# Side-chain replacements in a minibinder against an XRE family transcriptional regulator

The target is an XRE family transcriptional regulator from Eubacteriales, possibly a single domain of the protein.

Target sequence: MEKPTTELLNILNHTGTGEMDDFIENYGKTDMNHAIFSEYMAQQNMTASAIVKGCRGLISKSYVYDILGGVKTNPSRDIVLILCIAAGMDRKLVRRVLENYGHRDLYVKDTRDIIIATYINNQIYDLDRLNDELFRYGLATLNGES

Starting binder sequence: MTPAERREEFARQLRENIRELKRRYRRSGGKLDEPVRALRAQQRDLGRRLIRVSAEEDAEQEASQ

The site spans the target's N-terminal residues, the helix and loop from E25 to D31, the stretch from H34 to T47, and the helix bearing K61 and Y65. The 65-residue binder covers it with two helices and a connecting loop. Helix 1 lies against target M1, E39 and A42, the loop meets target N26 and Y27, and helix 2 runs from target E25 to K61.

Every effect reported here, like every structure, comes from computation rather than measurement. Replacements are always in the binder, and each mutant is built on and compared with the best design so far.

## 1. Mutant L32->I

L32->I is predicted to leave binding unchanged. Either residue at this loop position rests against target N26 and Y27 and makes a backbone-to-backbone hydrogen bond with N26. That bond does not involve the side chain, which may explain why an isomer is tolerated. Leucine stays.

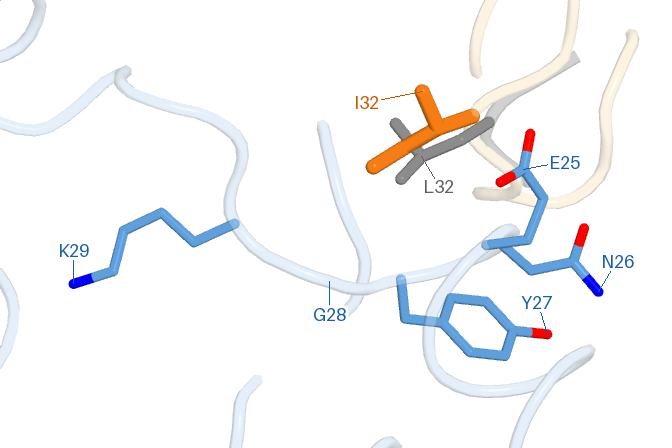
L32->I beside target N26 and Y27, with the old side chain in gray, the new one in orange and target residues in blue. Dashes in these pictures mark polar contacts in a single prediction; the discussion ignores those that don't recur across predictions.

## 2. Mutant K22->A

Predicted binding holds steady with K22->A. The helix 1 lysine lies against target M1, whereas alanine hardly reaches it. Elsewhere, binder A11 meets target A42 and binder R40 pairs with target D31. Either the lysine contributes little or these gains offset its loss. The replacement is not kept.

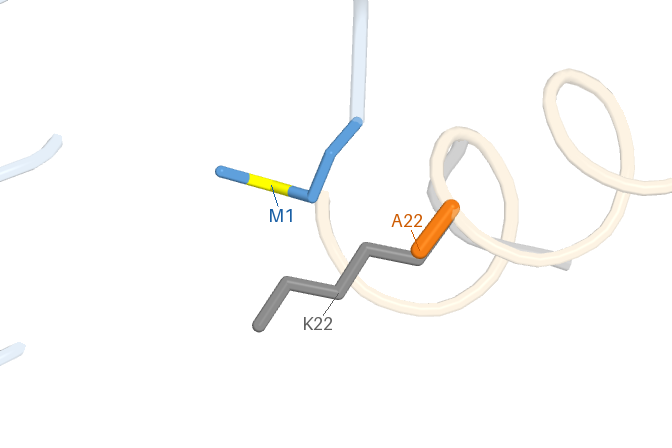
K22->A near target M1.

## 3. Mutant D58->I

D58->I is predicted to weaken binding greatly and is discarded. The aspartate, late in helix 2, forms a salt bridge with target K61 and a hydrogen bond with target Y65. Isoleucine can make neither, a likely cause of the loss, although the mutant cannot be placed reliably on the target and its contacts are unknown.

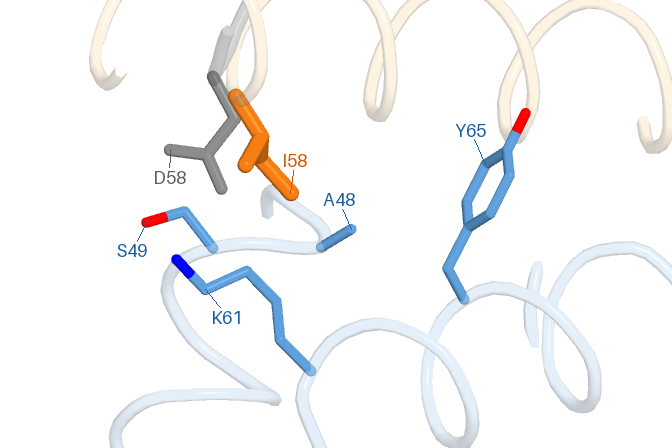
D58->I with target A48, S49, K61 and Y65.

## 4. Mutant R15->H

The replacement R15->H is predicted to diminish binding, so arginine remains. At this helix 1 position, both residues touch target A42 and hydrogen-bond to its backbone. The contacts do not explain the difference.

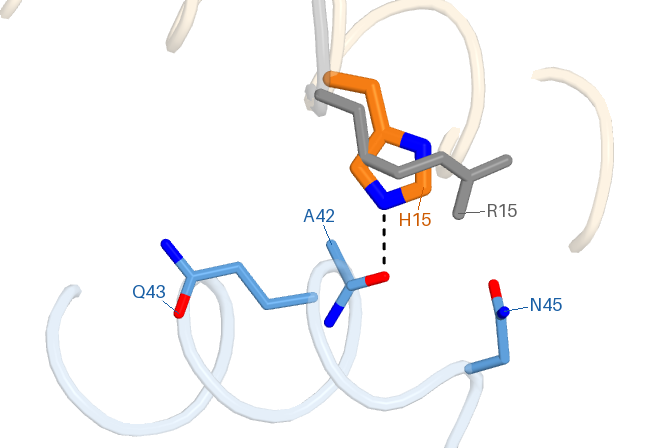
R15->H beside target A42, Q43 and N45.

## 5. Mutant K22->N

With K22->N, no appreciable change in binding is predicted. Asparagine, like alanine, only grazes target M1, and binder A11 again meets target A42. Together, the two mutants suggest that the lysine's packing against M1 is dispensable. The starting design remains the best so far.

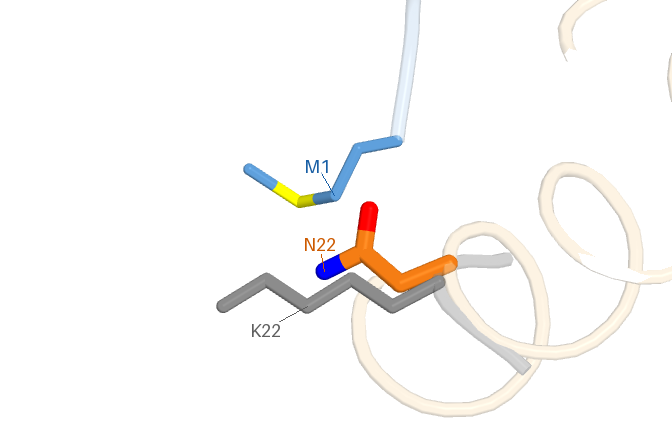
K22->N near target M1.

## 6. Mutant R15->N, D58->R

Together, R15->N and D58->R are predicted to diminish binding sharply, and neither is kept. No reliable bound arrangement emerges. The first replacement removes the arginine that bonds to the backbone of target A42, while the second puts a positive charge where aspartate pairs with target K61. Repulsion is plausible, but both positions have already proved sensitive, and the loss cannot be assigned to either alone.

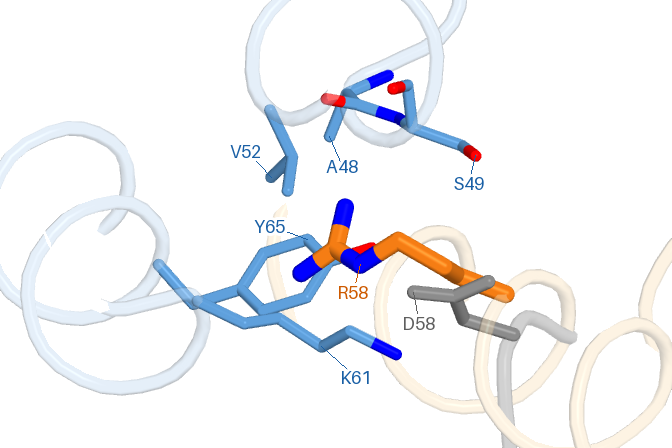
D58->R, with the mutant laid onto the earlier design's pose, near target V52, K61 and Y65.

## 7. Mutant R37->K

R37->K is predicted neither to strengthen nor to weaken binding. Early in helix 2, arginine donates a hydrogen bond to the backbone of target E25, and lysine instead forms a salt bridge with that glutamate. A long, positively charged side chain appears to serve by either route. Arginine is retained.

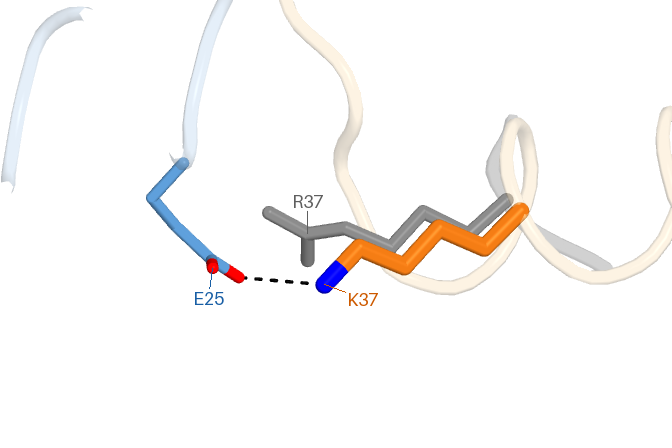
R37->K beside target E25.

## 8. Mutant I51->L

I51->L is predicted to weaken binding and is not carried forward. The helix 2 isoleucine sits on a nonpolar patch formed by target M41, L68 and G69. Leucine still reaches M41 and L68 but loses G69. Since the two side chains are equal in size, the position of the branch probably determines the fit.

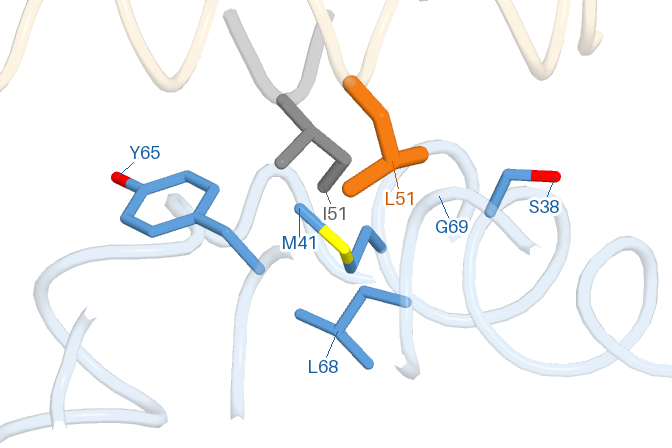
I51->L among target M41, Y65, L68 and G69.

## 9. Mutant R26->Q

Binding is predicted to stay about the same after R26->Q. Neither residue at this helix 1 position makes a persistent contact with the target, consistent with a side chain outside the interface. Binder R40 gains a contact with target K29, without evident benefit. The replacement is not adopted.

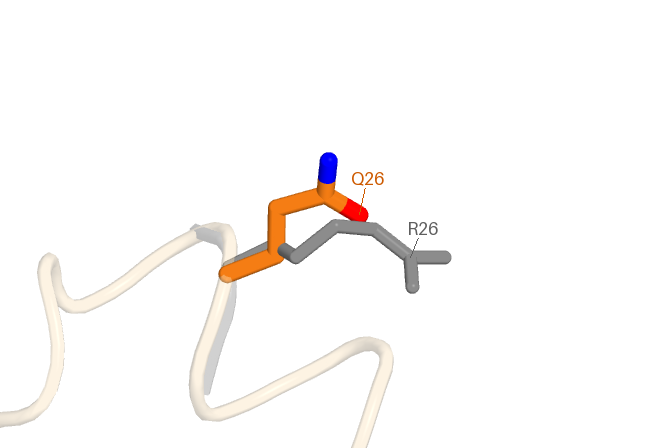
R26->Q, with no target residue close enough to be drawn.

## 10. Mutant R44->E

R44->E has no clear effect on predicted binding. The helix 2 arginine forms a salt bridge with target D31, which glutamate gives up while settling against target M32. Tolerance of a charge reversal suggests that this bridge contributes little. The starting design is kept.

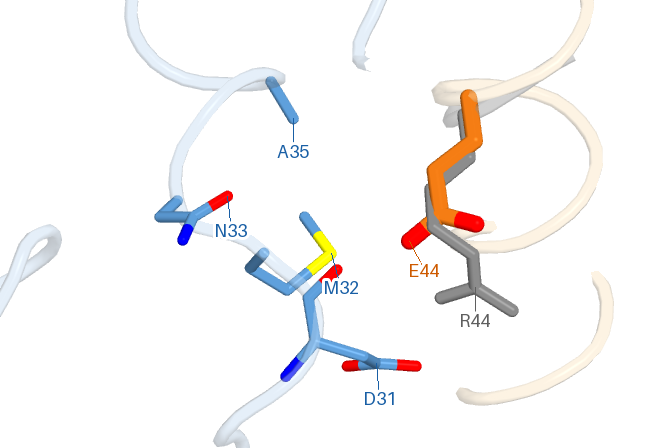
R44->E near target D31, M32, N33 and A35.

## 11. Mutant A55->R

A55->R is predicted to boost binding. Alanine at this helix 2 position touches only target Y65. Arginine preserves that contact and adds a hydrogen bond to target S62 and a salt bridge with target D66. Its aliphatic stem can lie along an aromatic ring while its charged tip reaches polar partners, which probably accounts for the gain. Binder D58 also comes to rest on Y65, while binder R7 leaves target T47. This mutant becomes the best design so far.

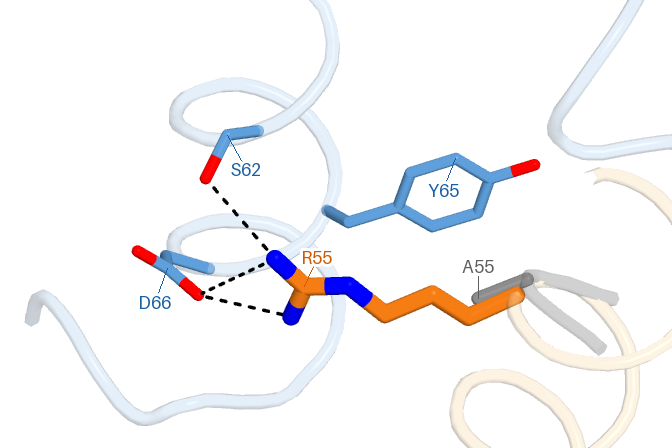
A55->R with target S62, Y65 and D66.

## 12. Mutant K31->E, L32->Y

The pair K31->E and L32->Y is predicted to diminish binding. In the binder loop, K31 lies against target N26 and Y27, whereas glutamate merely brushes target K3. Tyrosine at position 32 still touches N26 and Y27, but lacks leucine's backbone hydrogen bond with N26 and its contact with target G28.

The hydrogen bond to target K3 moves from binder G29 to G30, and binder R40 and Q43 lose their respective contact with target M32 and hydrogen bond to target E39. The loop seems to seat less well, though the two replacements cannot be judged separately. Both are dropped.

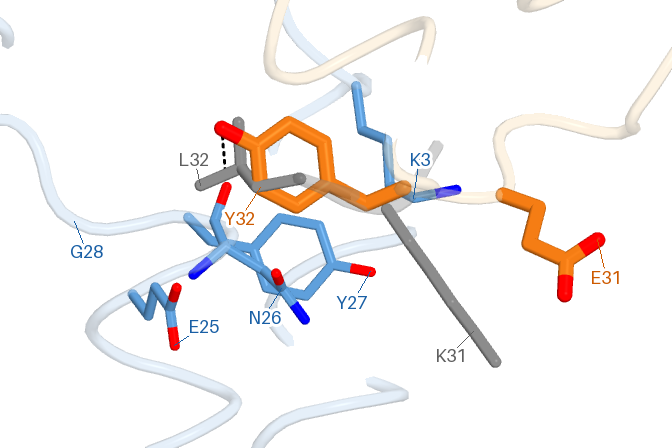
K31->E and L32->Y near target K3, N26, Y27 and G28.

## 13. Mutant R37->E

R37->E is predicted to weaken binding severely and is rejected. In the best design so far, R37 forms a salt bridge with target E25, while glutamate finds no lasting partner. The binder shifts: its K22 and Y25 lose the target's N-terminus, and its R7 and A11 meet target T47 and A42. Given that lysine is tolerated here, repulsion from E25 is a likely explanation.

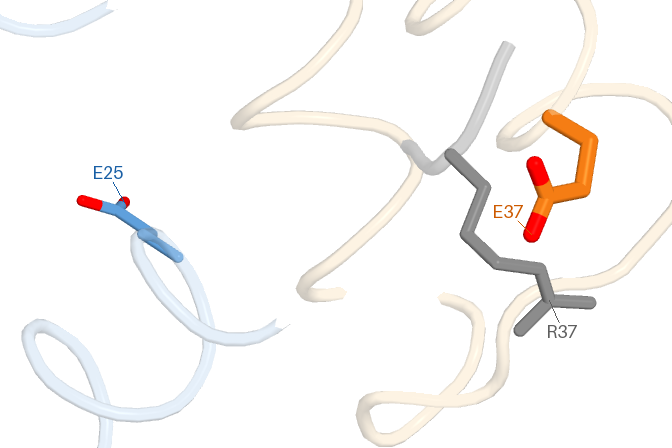
R37->E beside target E25.

## 14. Mutant I18->R

The replacement I18->R is predicted to strengthen binding. The helix 1 isoleucine lies against target E39 but cannot complement its charge. Arginine maintains the packing, adds a salt bridge with E39 and reaches target Q43, apparently a better match for this polar surface.

Binder A11, Q43 and L50 gain contacts with target A42, A35 and S38, respectively, while binder L32 and R40 lose target G28 and M32. R18 is carried forward alongside R55.

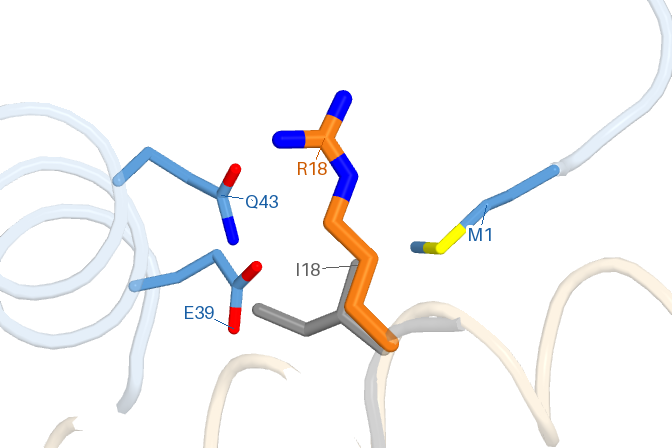
I18->R with target M1, E39 and Q43.

## 15. Mutant L21->F

L21->F is predicted to diminish binding. The helix 1 leucine has no consistent target contact, whereas phenylalanine reaches target M1, and binder R7 regains target T47. However, binder K31 parts from target Y27, binder L32 loses its backbone hydrogen bond with target N26, and binder Q43 leaves target A35. The bulkier ring may win its contact at the expense of the loop's fit. Leucine stays.

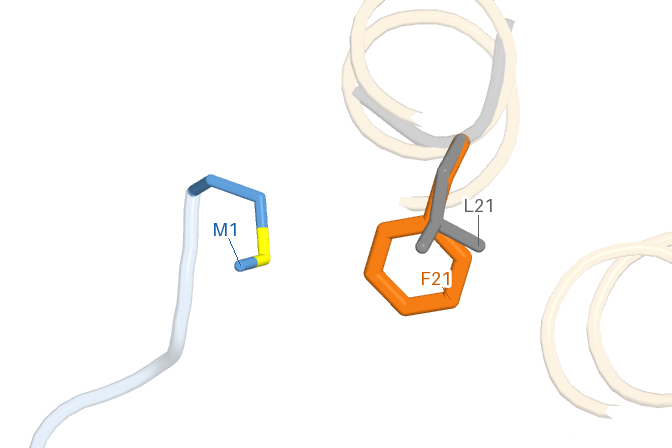
L21->F near target M1, with the old binder laid onto the new pose.

## 16. Mutant R44->L

Little change in binding is predicted for R44->L. Leucine keeps arginine's contact with target H34 but cannot form the salt bridge with target D31. The backbone of binder S54 gains a hydrogen bond to target Y65, and binder R40 loses its bridge with target E2. As with glutamate at position 44, the pairing with D31 appears expendable. The replacement is not kept.

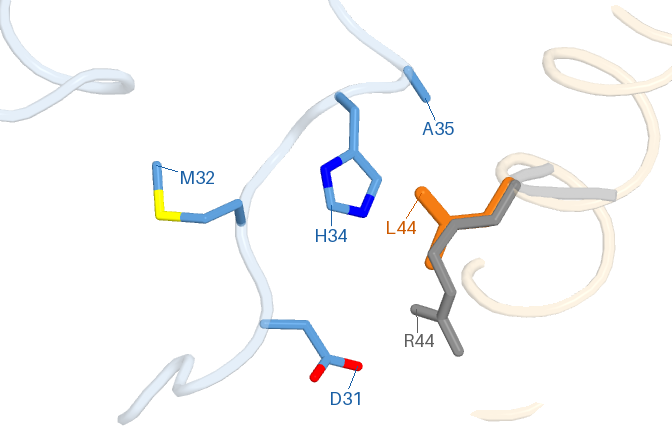
R44->L near target D31, M32, H34 and A35.

## 17. Mutant L14->I, K22->E

In combination, L14->I and K22->E are predicted to boost binding, and both are kept. On helix 1, isoleucine retains leucine's contacts with target S38 and A42 and adds target E39. Glutamate still lies against target M1 and now hydrogen-bonds to its backbone, a role suited to a carboxylate acceptor.

Binder R40 gains a hydrogen bond to the backbone of target T30, and binder R40 and Q43 both meet target M32, while binder Q43 and I51 lose target A35 and S38, respectively. Closer packing, the new hydrogen bonds or both may be responsible, since neither replacement is tested alone.

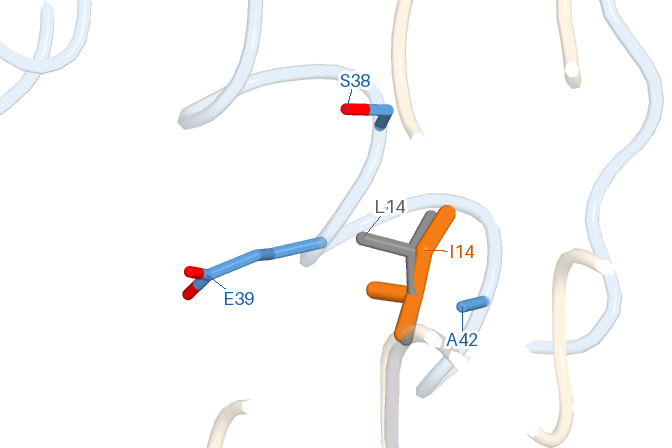
L14->I beside target S38, E39 and A42.

## The final design

The overall best design carries L14->I, I18->R, K22->E and A55->R. Together they are predicted to strengthen binding greatly over the start, and the interface is modelled with confidence.

Final binder sequence: MTPAERREEFARQIRENRRELERRYRRSGGKLDEPVRALRAQQRDLGRRLIRVSREEDAEQEASQ

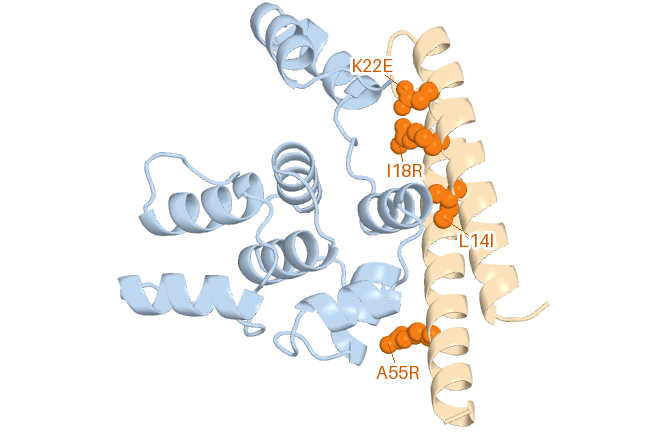
The final complex, with the target in pale blue, the binder in pale orange and side chains that differ from the start as orange spheres.

## What the target wants from a binder

On helix 2, the predictions favor complementary charges on either side of a closely fitted nonpolar contact. Binder I51 suits the patch of target M41, L68 and G69 better than leucine does. Beyond it, binder R55 engages target S62, Y65 and D66, and binder D58 engages target K61 and Y65. Toward the helix's start, position 37 accepts arginine or lysine opposite target E25.

On helix 1, they favor arginine at position 18 for target E39 and at position 15 for the backbone of target A42. Binder I14 and E22 are favored as a pair, providing a branched nonpolar group over target S38 and A42 and a hydrogen-bond acceptor for target M1. In the loop, the preferred designs keep K31, leucine or isoleucine at position 32, and the backbone hydrogen bond to target N26.

The predictions argue most strongly against an acidic residue at binder position 37 and against giving up the aspartate at 58. They also disfavor histidine at 15, phenylalanine at 21 and the combination of E31 with Y32. Positions 26 and 44 tolerate the replacements tried, the latter despite losing a salt bridge, so a contact in a modelled structure does not by itself show that a residue is needed.